# Fitting an antibody to ferrous iron transport protein A

The antibody Fv covered a surface of ferrous iron transport protein A (Terrabacteria group) that ran from an alanine-rich helix, across a partly hydrophobic loop, to strands bearing both positive and negative charges.

Target sequence: MTPGAEGASCVPPRPLSGLPAGRRGVIARIPLEDPAMAAELAALRLLPGEPVEVIEVMPLGGPVLVQTAGGVYALGRRLAGRIEVRGDP

Starting Fv: VH: EVQLVQSGAEVKKPGESLKISCQAFGYTFTEFVIEWIRQMPGQGLEWIGLILPGVSFINYNENFKGQATLSADKSSSTAYLQWSSLKASDTAMYFCARASDDIEEMNALLYWGQGTMVTVSS VL: DVVMTQTPLSLPVTPGEPASISCTSGQSVLFSGGDNLLHWYLQKPGQSPKLLIYKASNRASGVPDRFSGSGSGTDFTLKISRVEAEDVGVYFCSQTRRRPYTFGQGTKLEIK

A model of the two together, with the target as the first chain:
């Protein structure tokens, strides 16, 4: 949601696992119900407000390869599906 | 509209403690990182650290570890900065800030509190 | 820590003339996709810092087009094509590529 004269289009966050390769966004939410998991994600710079890019989506249910400001990481599809990303459609 | 409202100015003596507040309005408090920055008189800005209130994840600038304590109260949508054993050199304007939620702006700090002036003098 | 160095620290300008501020980072602030995580803020007298330029070259909403940013990697420039009285204040560059986040020392722009 963007303040200002340009009235914001509030695009709902989408699962990181649902973004195609090459798509960039900003982390909107991480699993708040699991503090230990949240801390691990935060260490990878997977925190609300941080940039992220999907580099590759591995075939056959393989991991999602993501670029963060902290480096490049492979995330399982289940974990990536619990991370929400904000961006334009 | 997103707004961060800080507690008022404080005058302290060396050795006293500080607790300043930053109340958030206009967004879901638990879902965004709050960042704390200070500005010493006639000097630039120093990043103190950040907190994600939803899970109480905290990351401190190593220079302030052991001095600064960040916390949040979800029920009042308020973040706090505490400082133990103040020194005269801790005299500064203290700000809370939040990043934009616009994908193009990424971590840029769009929303700033009005600042809390803290003066430490004997 | 990524050291951010601004020059000049004091910048007196005659209204209507251009101004230029340099910011150099001790390490690259480049992120994926060509995005430099380098931002500029203006702090007007008595106010909080206000976002002016994000990702080196993009104007924040409501910022006049006389402001422009450029640079990549470690060397960045903020330019004001024609300085106006309302531009008085302290300009800071900031990097969010690496923790701790760091700021330049500030450049105080004043009207001569």
């Amino acid at each position: 949601m963007t303040p200002g004269a340009e009235g914001a289009s509030c695009v709902p966050p989408r699962p990181l696992s649902g973004l195609p390769a090459g798509r960039r966004g900003v982390i909107a939410r991480i699993p708040l119900e699991d503090p230990a998991m949240a801390a691990e994600l935060a260490a990878l710079r997977l925190l609300p407000g941080e940039p992220v890019e999907v580099i590759e989506v591995m075939p056959l249910g393989g991991p999602v390869l993501v670029q963060t400001a902290g480096g490049v990481y492979a995330l399982g599809r289940r974990l990536a599906g619990r991370i929400e990303v904000r961006g334009d459609p | 509209e997103v707004q961060l409202v800080q507690s008022g100015a404080e005058v302290k003596k060396p050795g006293e403690s500080l607790k300043i507040s930053c109340q958030a309005f206009g967004y879901t408090f638990t879902e965004f990182v709050i960042e704390w920055i200070r500005q010493m008189p006639g000097q630039g800005l120093e990043w103190i650290g950040l907190i994600l209130p939803g899970v109480s994840f905290i990351n401190y600038n190593e220079n302030f570890k052991g001095q600064a304590t960040l916390s949040a109260d979800k029920s009042s949508s308020t973040a706090y900065l505490q400082w133990s054993s103040l020194k005269a050199s801790d005299t500064a304007m203290y700000f809370c800030a939040r990043a934009s939620d616009d994908i193009e702006e990424m971590n840029a700090l769009l929303y700033w509190g009005q600042g809390t002036m803290v003066t430490v003098s004997s | 820590d990524v050291v951010m160095t601004q020059t000049p620290l004091s910048l007196p300008v005659t209204p209507g003339e251009p101004a230029s501020i340099s910011c150099t980072s001790g390490q690259s602030v480049l992120f994926s996709g060509g995005d430099n995580l380098l931002h500029w803020y203006l702090q007007k007298p008595g106010q909080s810092p206000k976002l002016l330029i994000y990702k080196a070259s993009n104007r924040a909403s409501g910022v006049p087009d006389r402001f422009s940013g450029s640079g990549s990697g470690t060397d960045f420039t903020l330019k004001i094509s024609r300085v106006e009285a309302e531009d008085v204040g302290v300009y800071f560059c900031s990097q969010t590529r690496r923790r701790p986040y760091t700021f330049g020392q500030g450049t105080k722009l004043e009207i001569k």

All structures and binding outcomes here were computed, not measured. H: and L: mark the antibody's heavy and light chains, target residues have no prefix, and numbering is sequential along each chain.

In the starting model, CDR-H2 lay against the helix and Leu47, while CDR-H3 and CDR-L1 met around Pro51, and CDR-L3 engaged Arg45 and Glu50. Each mutant was built on and compared with the best design so far, called the reference.

## 1. H:Leu110Trp, L:Ser32Gln and L:Arg98Tyr

This mutant's predicted affinity probably sank below that of the starting design. L:Ser32 had hydrogen-bonded to Glu53, L:Arg98 had grazed Arg45, and H:Leu110 had made no persistent contact. The mutant could not be placed reliably on the target, leaving the cause unclear.

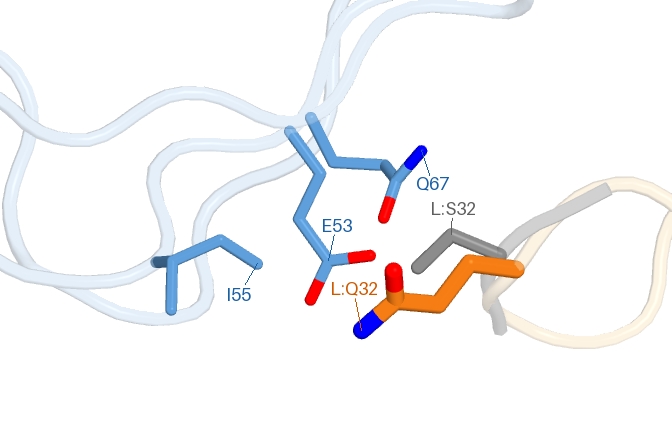
L:Ser32Gln is shown near Glu53, Ile55 and Gln67, with the old side chain gray, the new one orange and target residues blue. Each close-up shows one of several predicted models, with close polar atoms joined by dashes; the text follows the consensus of the predictions, so the two can differ.

## 2. H:Phe32Arg and H:Leu110Ile

These mutations appeared to improve predicted binding greatly, and both were carried forward. H:Arg32 brushed Pro48, as the phenylalanine had, and also Gly49, while position H:110 still lacked a stable contact. Elsewhere, H:Leu50 settled against Leu47 and H:Asn107 against Pro51, suggesting an indirect benefit that could not be assigned to either mutation alone.

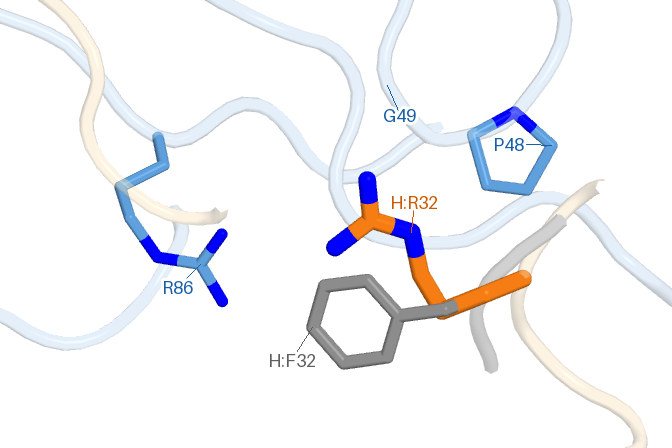
H:Phe32Arg is shown with Pro48, Gly49 and Arg86.

## 3. L:Tyr101Leu

Consider L:Tyr101Leu, which tended to leave modelled binding alone and was not kept. This CDR-L3 position lost its hydrogen bond to Glu50, but L:Arg97 gained a backbone hydrogen bond to Arg45, perhaps in compensation. H:Leu52 replaced H:Leu50 against Leu47.

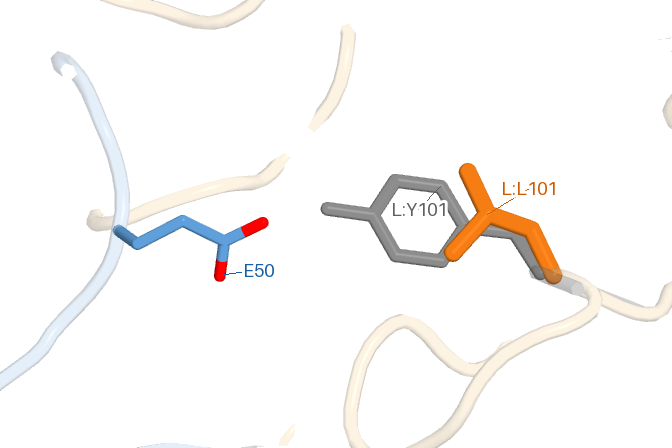
L:Tyr101Leu is shown with Glu50.

## 4. L:Arg99Asn

The L:Arg99Asn mutant's computed affinity probably stayed level with the reference, which was retained. In CDR-L3, the arginine had formed a salt bridge with Glu50 while lying near the positive Arg45. Asparagine instead rested against Arg45 and hydrogen-bonded to it. Losing an attraction and a repulsion together may have evened out.

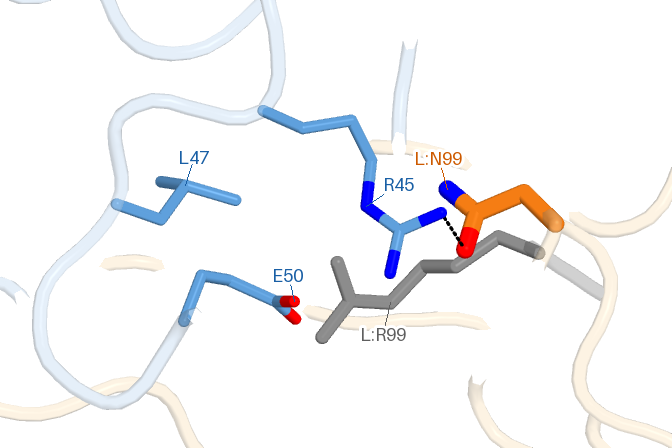
L:Arg99Asn is shown beside Arg45, Leu47 and Glu50.

## 5. L:Leu37Trp

L:Leu37Trp appeared to impair predicted binding severely. The CDR-L1 leucine had only skimmed Pro51, and with tryptophan no dependable complex emerged. There may have been too little room for an indole ring.

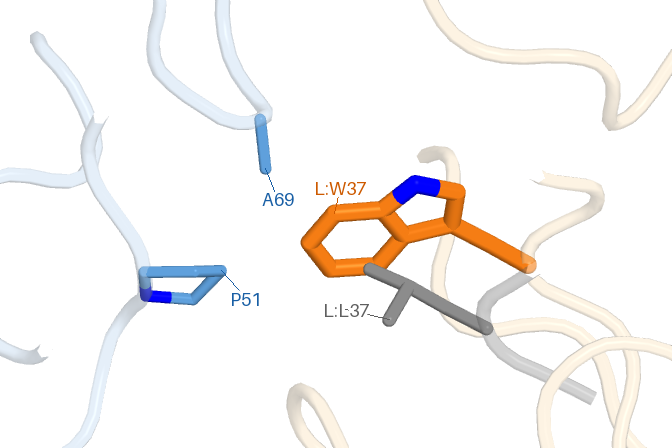
L:Leu37Trp is shown near Pro51 and Ala69.

## 6. H:Met106Phe

Next came H:Met106Phe, which made little difference to modelled binding and was not adopted. Both side chains reached from CDR-H3 onto Val26 and Pro51, so this nonpolar patch seemed to accept either a flexible chain or a ring. CDR-L3 gained backbone hydrogen bonds to Arg45, while H:Leu50 left Leu47.

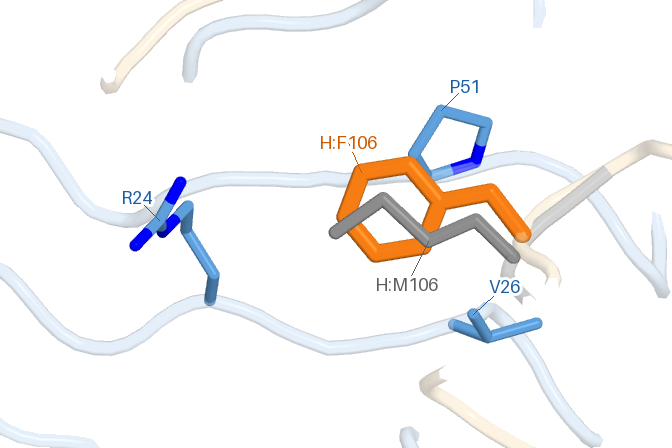
H:Met106Phe is shown with Arg24, Val26 and Pro51.

## 7. H:Glu31Lys and L:Arg99His

This pair's predicted affinity probably fell far below the reference. In CDR-H1, lysine touched Leu32 in place of the glutamate's salt bridge to Arg29, and H:Leu50 and H:Leu52 lost hydrophobic contacts. L:His99 gave up the Glu50 salt bridge but hydrogen-bonded to Arg45 and Glu50. The charge reversal seemed the likelier cause, though it was not tested alone.

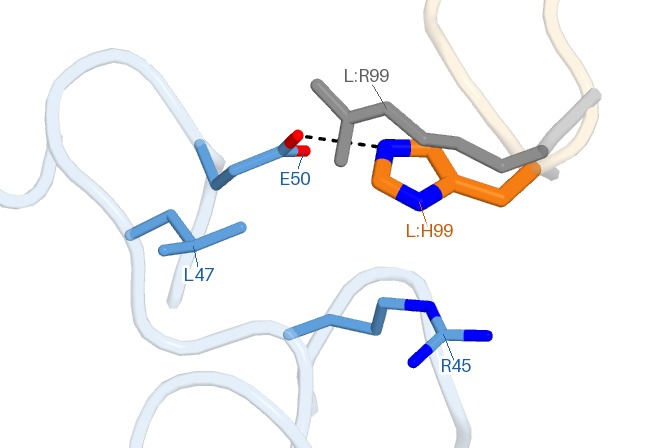
L:Arg99His is shown beside Arg45, Leu47 and Glu50.

## 8. H:Phe57Trp, H:Asn107Asp and L:Ser32Thr

Together these appeared to weaken computed binding. H:Trp57 still covered Ala39, Ala42 and Leu47. L:Thr32 kept the hydrogen bond to Glu53 and met Gln67, but lost the backbone bond to Arg24. In CDR-H3, H:Asp107 replaced a hydrogen bond to Glu50 with a neighbouring negative charge, a plausible source of repulsion.

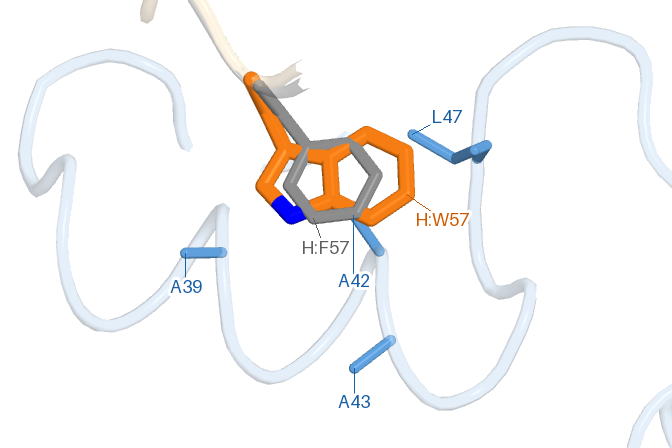
H:Phe57Trp is shown with Ala39, Ala42, Ala43 and Leu47.

## 9. H:Asn107Leu, L:Phe31Met and L:Gly33Arg

Consider this trio, which tended to worsen predicted binding sharply. H:Leu107 touched Glu50 but could not hydrogen-bond to it. The L:Phe31 ring had spanned Pro51, Val52, Gln67 and Thr68, whereas methionine reached only Pro51 and Ala69. L:Arg33, replacing a glycine that had grazed Arg24, formed a salt bridge with Glu53, apparently too little to compensate.

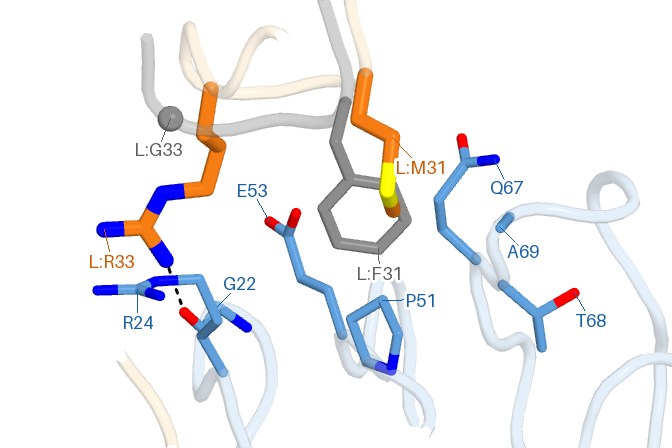
L:Phe31Met and L:Gly33Arg are shown with Arg24, Pro51, Glu53, Gln67, Thr68 and Ala69.

## 10. H:Thr30Tyr and H:Gly54Ile

This mutant's modelled affinity probably dropped far below the reference. Both original residues had lightly touched the target's Leu32. H:Ile54 now leaned on it, while H:Tyr30 found no lasting partner. H:Val55 lost Leu32, H:Leu52 lost Ile30 and H:Asn107 lost its bond to Glu50, suggesting that the added bulk displaced the heavy-chain loops.

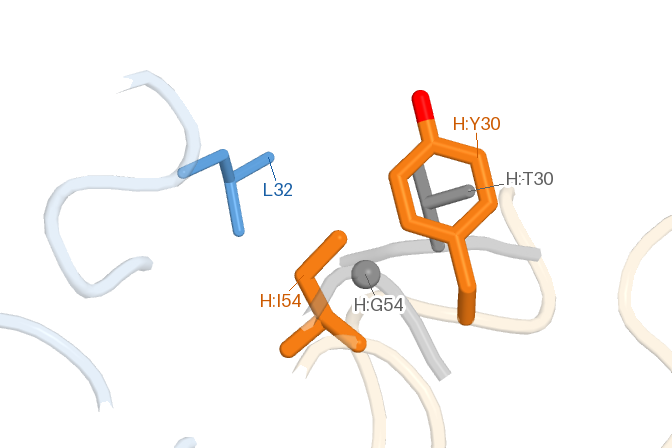
H:Gly54Ile and H:Thr30Tyr are shown with the target's Leu32.

## 11. L:Ser32Asp and L:Arg99Leu

These mutations appeared to impair predicted binding badly. L:Ser32 had hydrogen-bonded to Arg24 and Glu53, and L:Arg99 had paired with Glu50. Aspartate might have repelled Glu53, but the mutant's placement was too uncertain to show this.

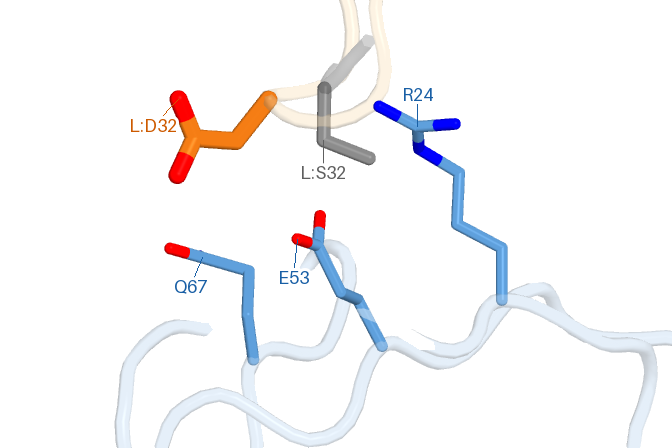
L:Ser32Asp is shown near Arg24, Glu53 and Gln67.

## 12. H:Thr30Ser, H:Leu52Ile and L:Arg98Lys

Take these conservative mutations, which together made computed binding much worse. Only H:Leu52 had made substantial contact, with Ile30 and Pro48. H:Thr30 had merely brushed Leu32, and L:Arg98 had lacked a regular partner. Isoleucine's β-branch may have fitted poorly, but there was no trustworthy complex to confirm it.

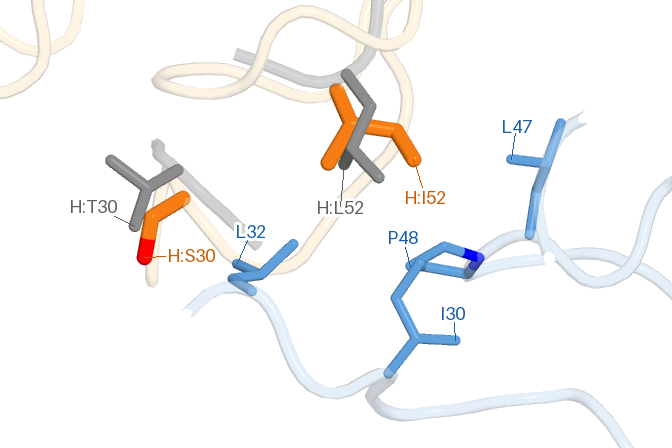
H:Leu52Ile and H:Thr30Ser are shown with Ile30, Leu32, Leu47 and Pro48.

## 13. L:Gly34Asp

The L:Gly34Asp mutant's predicted affinity probably rose above the reference, and the mutation was carried forward. Neither residue contacted the target consistently, but nearby L:Phe31 gained a backbone hydrogen bond to Gln67. Replacing a flexible glycine may have steadied CDR-L1 in a suitable shape.

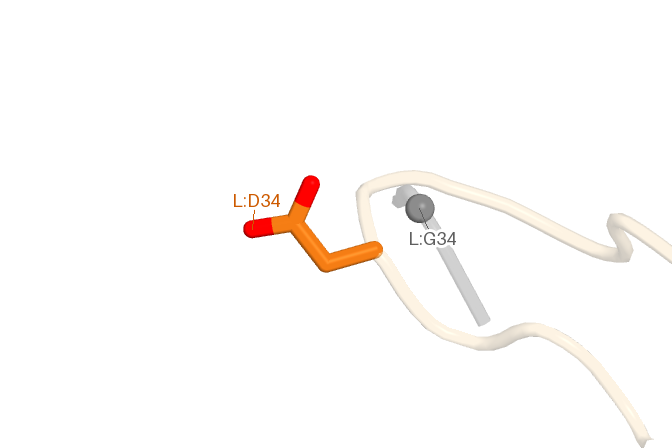
L:Gly34Asp is shown with no target residue close enough to draw.

## 14. H:Val33Ile and L:Ser32Arg

This pair appeared to weaken modelled binding. H:Ile33 rested on Leu47 as valine had. L:Arg32 exchanged serine's hydrogen bond to Glu53 for a salt bridge and reached Ile55 and Gln67, but L:Phe31 lost its backbone bond to Gln67. The longer side chain may have unsettled the loop.

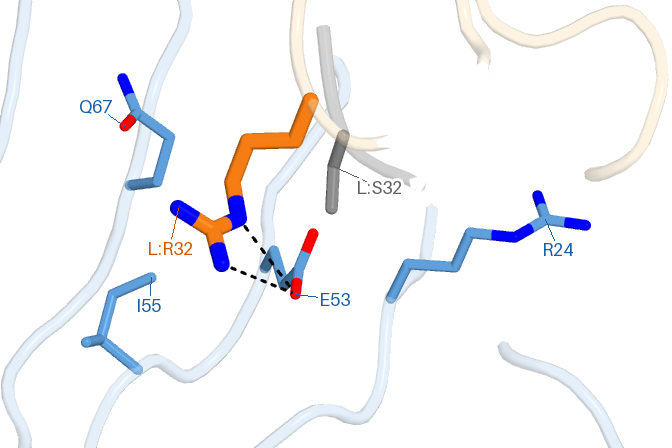
L:Ser32Arg is shown with Arg24, Glu53, Ile55 and Gln67.

## 15. H:Val55Tyr and H:Asp102His

Consider this pair, which tended to reduce predicted binding greatly. H:Tyr55 kept valine's contacts with Leu32 and Ala38, and neither residue at H:102 engaged the target steadily. L:Phe31 again lost its bond to Gln67, but the contacts did not explain so large a drop.

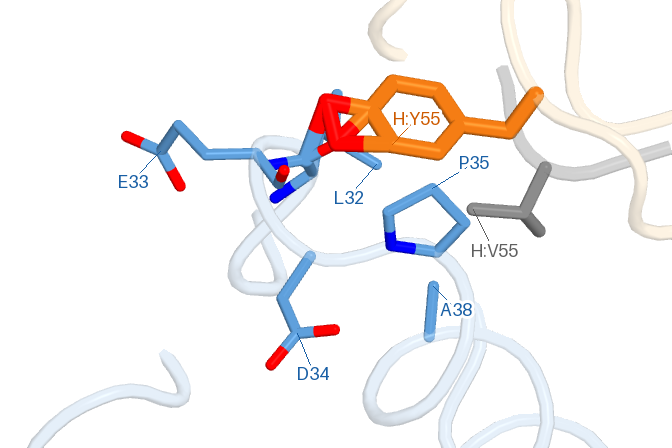
H:Val55Tyr is shown with Leu32, Glu33, Asp34, Pro35 and Ala38.

## 16. H:Phe57Tyr, H:Ala99Thr and L:Arg99Leu

This mutant's computed affinity probably climbed above the reference, and all three mutations were kept. H:Tyr57 covered Ala39, Ala42 and Leu47, where phenylalanine had covered Ala42, Ala43 and Leu47. H:Thr99 came just within reach of Gly49, and H:Leu52 gained contact with Leu47. L:Leu99 gave up the Glu50 salt bridge to lie against Arg45. Better nonpolar packing was a plausible reason, though no single mutation could be credited.

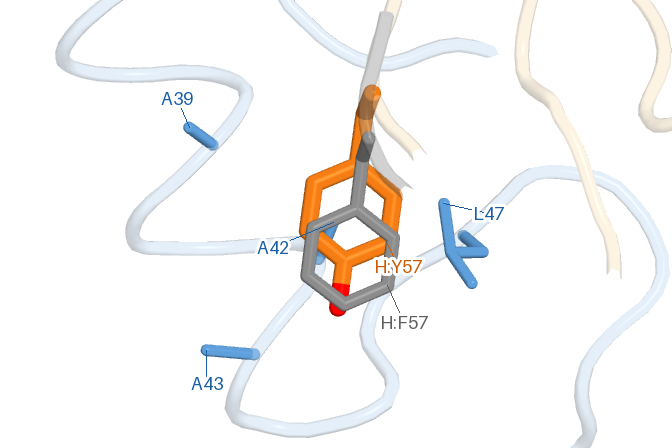
H:Phe57Tyr is shown with Ala39, Ala42, Ala43 and Leu47.

## 17. H:Tyr57Ile, L:Ser32Trp and L:Tyr101Lys

These mutations appeared to impair predicted binding severely. H:Ile57 touched Ala38 and Ala39 but no longer Ala42 or Leu47, and H:Val33 and H:Leu52 also lost Leu47. L:Trp32 lay against Arg24, Pro51 and Val52 without serine's hydrogen bonds, while L:Lys101 lost tyrosine's bonds to Arg45 and Glu50. These losses apparently outweighed a new salt bridge between L:Asp34 and Arg24.

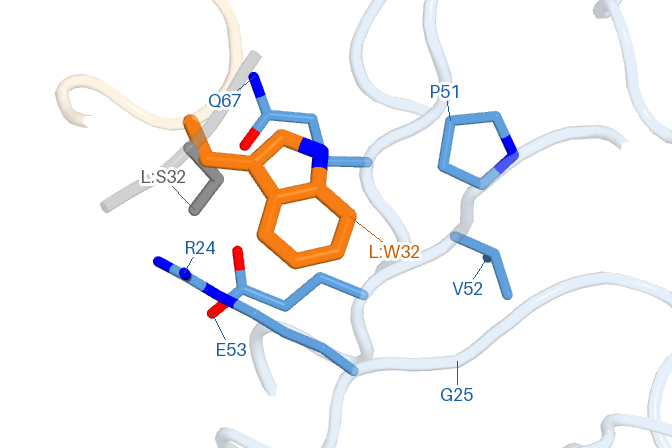
L:Ser32Trp is shown with Arg24, Pro51, Val52, Glu53 and Gln67.

## What the target wanted

The best design was mutant 16, with a confidently modelled interface and far better predicted binding than the start. It carried H:Phe32Arg, H:Phe57Tyr, H:Ala99Thr, H:Leu110Ile, L:Gly34Asp and L:Arg99Leu.

Final Fv: VH: EVQLVQSGAEVKKPGESLKISCQAFGYTFTERVIEWIRQMPGQGLEWIGLILPGVSYINYNENFKGQATLSADKSSSTAYLQWSSLKASDTAMYFCARTSDDIEEMNALIYWGQGTMVTVSS VL: DVVMTQTPLSLPVTPGEPASISCTSGQSVLFSGDDNLLHWYLQKPGQSPKLLIYKASNRASGVPDRFSGSGSGTDFTLKISRVEAEDVGVYFCSQTRRLPYTFGQGTKLEIK

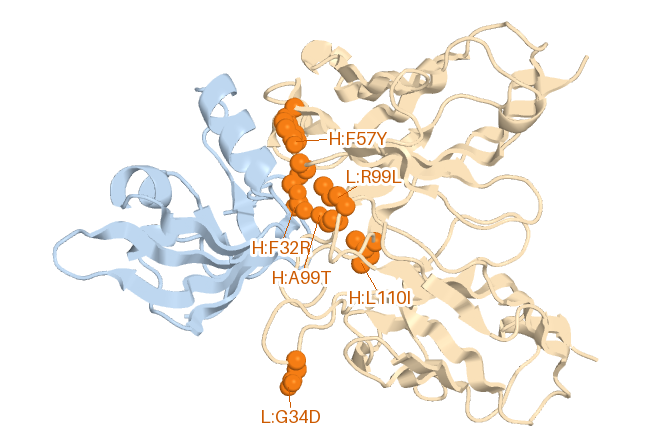
The final complex is shown with the target pale blue, the antibody pale orange and side chains that differ from the start as orange spheres.

The predictions favored a hydrophobic cluster of H:Val33, H:Leu50 and H:Leu52 around Leu47, with an aromatic ring at H:57 bridging to the helix and H:Val55 alongside. At Pro51, they favored an aromatic L:Phe31 and accepted methionine or phenylalanine at H:106. Polar partners completed the fit: acidic H:Glu31 and L:Asp35 for Arg29 and Arg24, the neutral donor H:Asn107 for Glu50, and a small L:Ser32 for Glu53. Aspartate at L:34 helped without a direct contact, while L:99 and L:101 each tolerated a neutral replacement.

The predictions argued against tryptophan at L:37. Less certainly, because the mutations came in groups, they disfavored a positive charge at H:31, loss of the donor at H:107, β-branching at H:52, added bulk at H:54 or H:55, and every replacement tried for L:Ser32. A new salt bridge was generally not expected to repay the loss of existing packing and hydrogen bonds.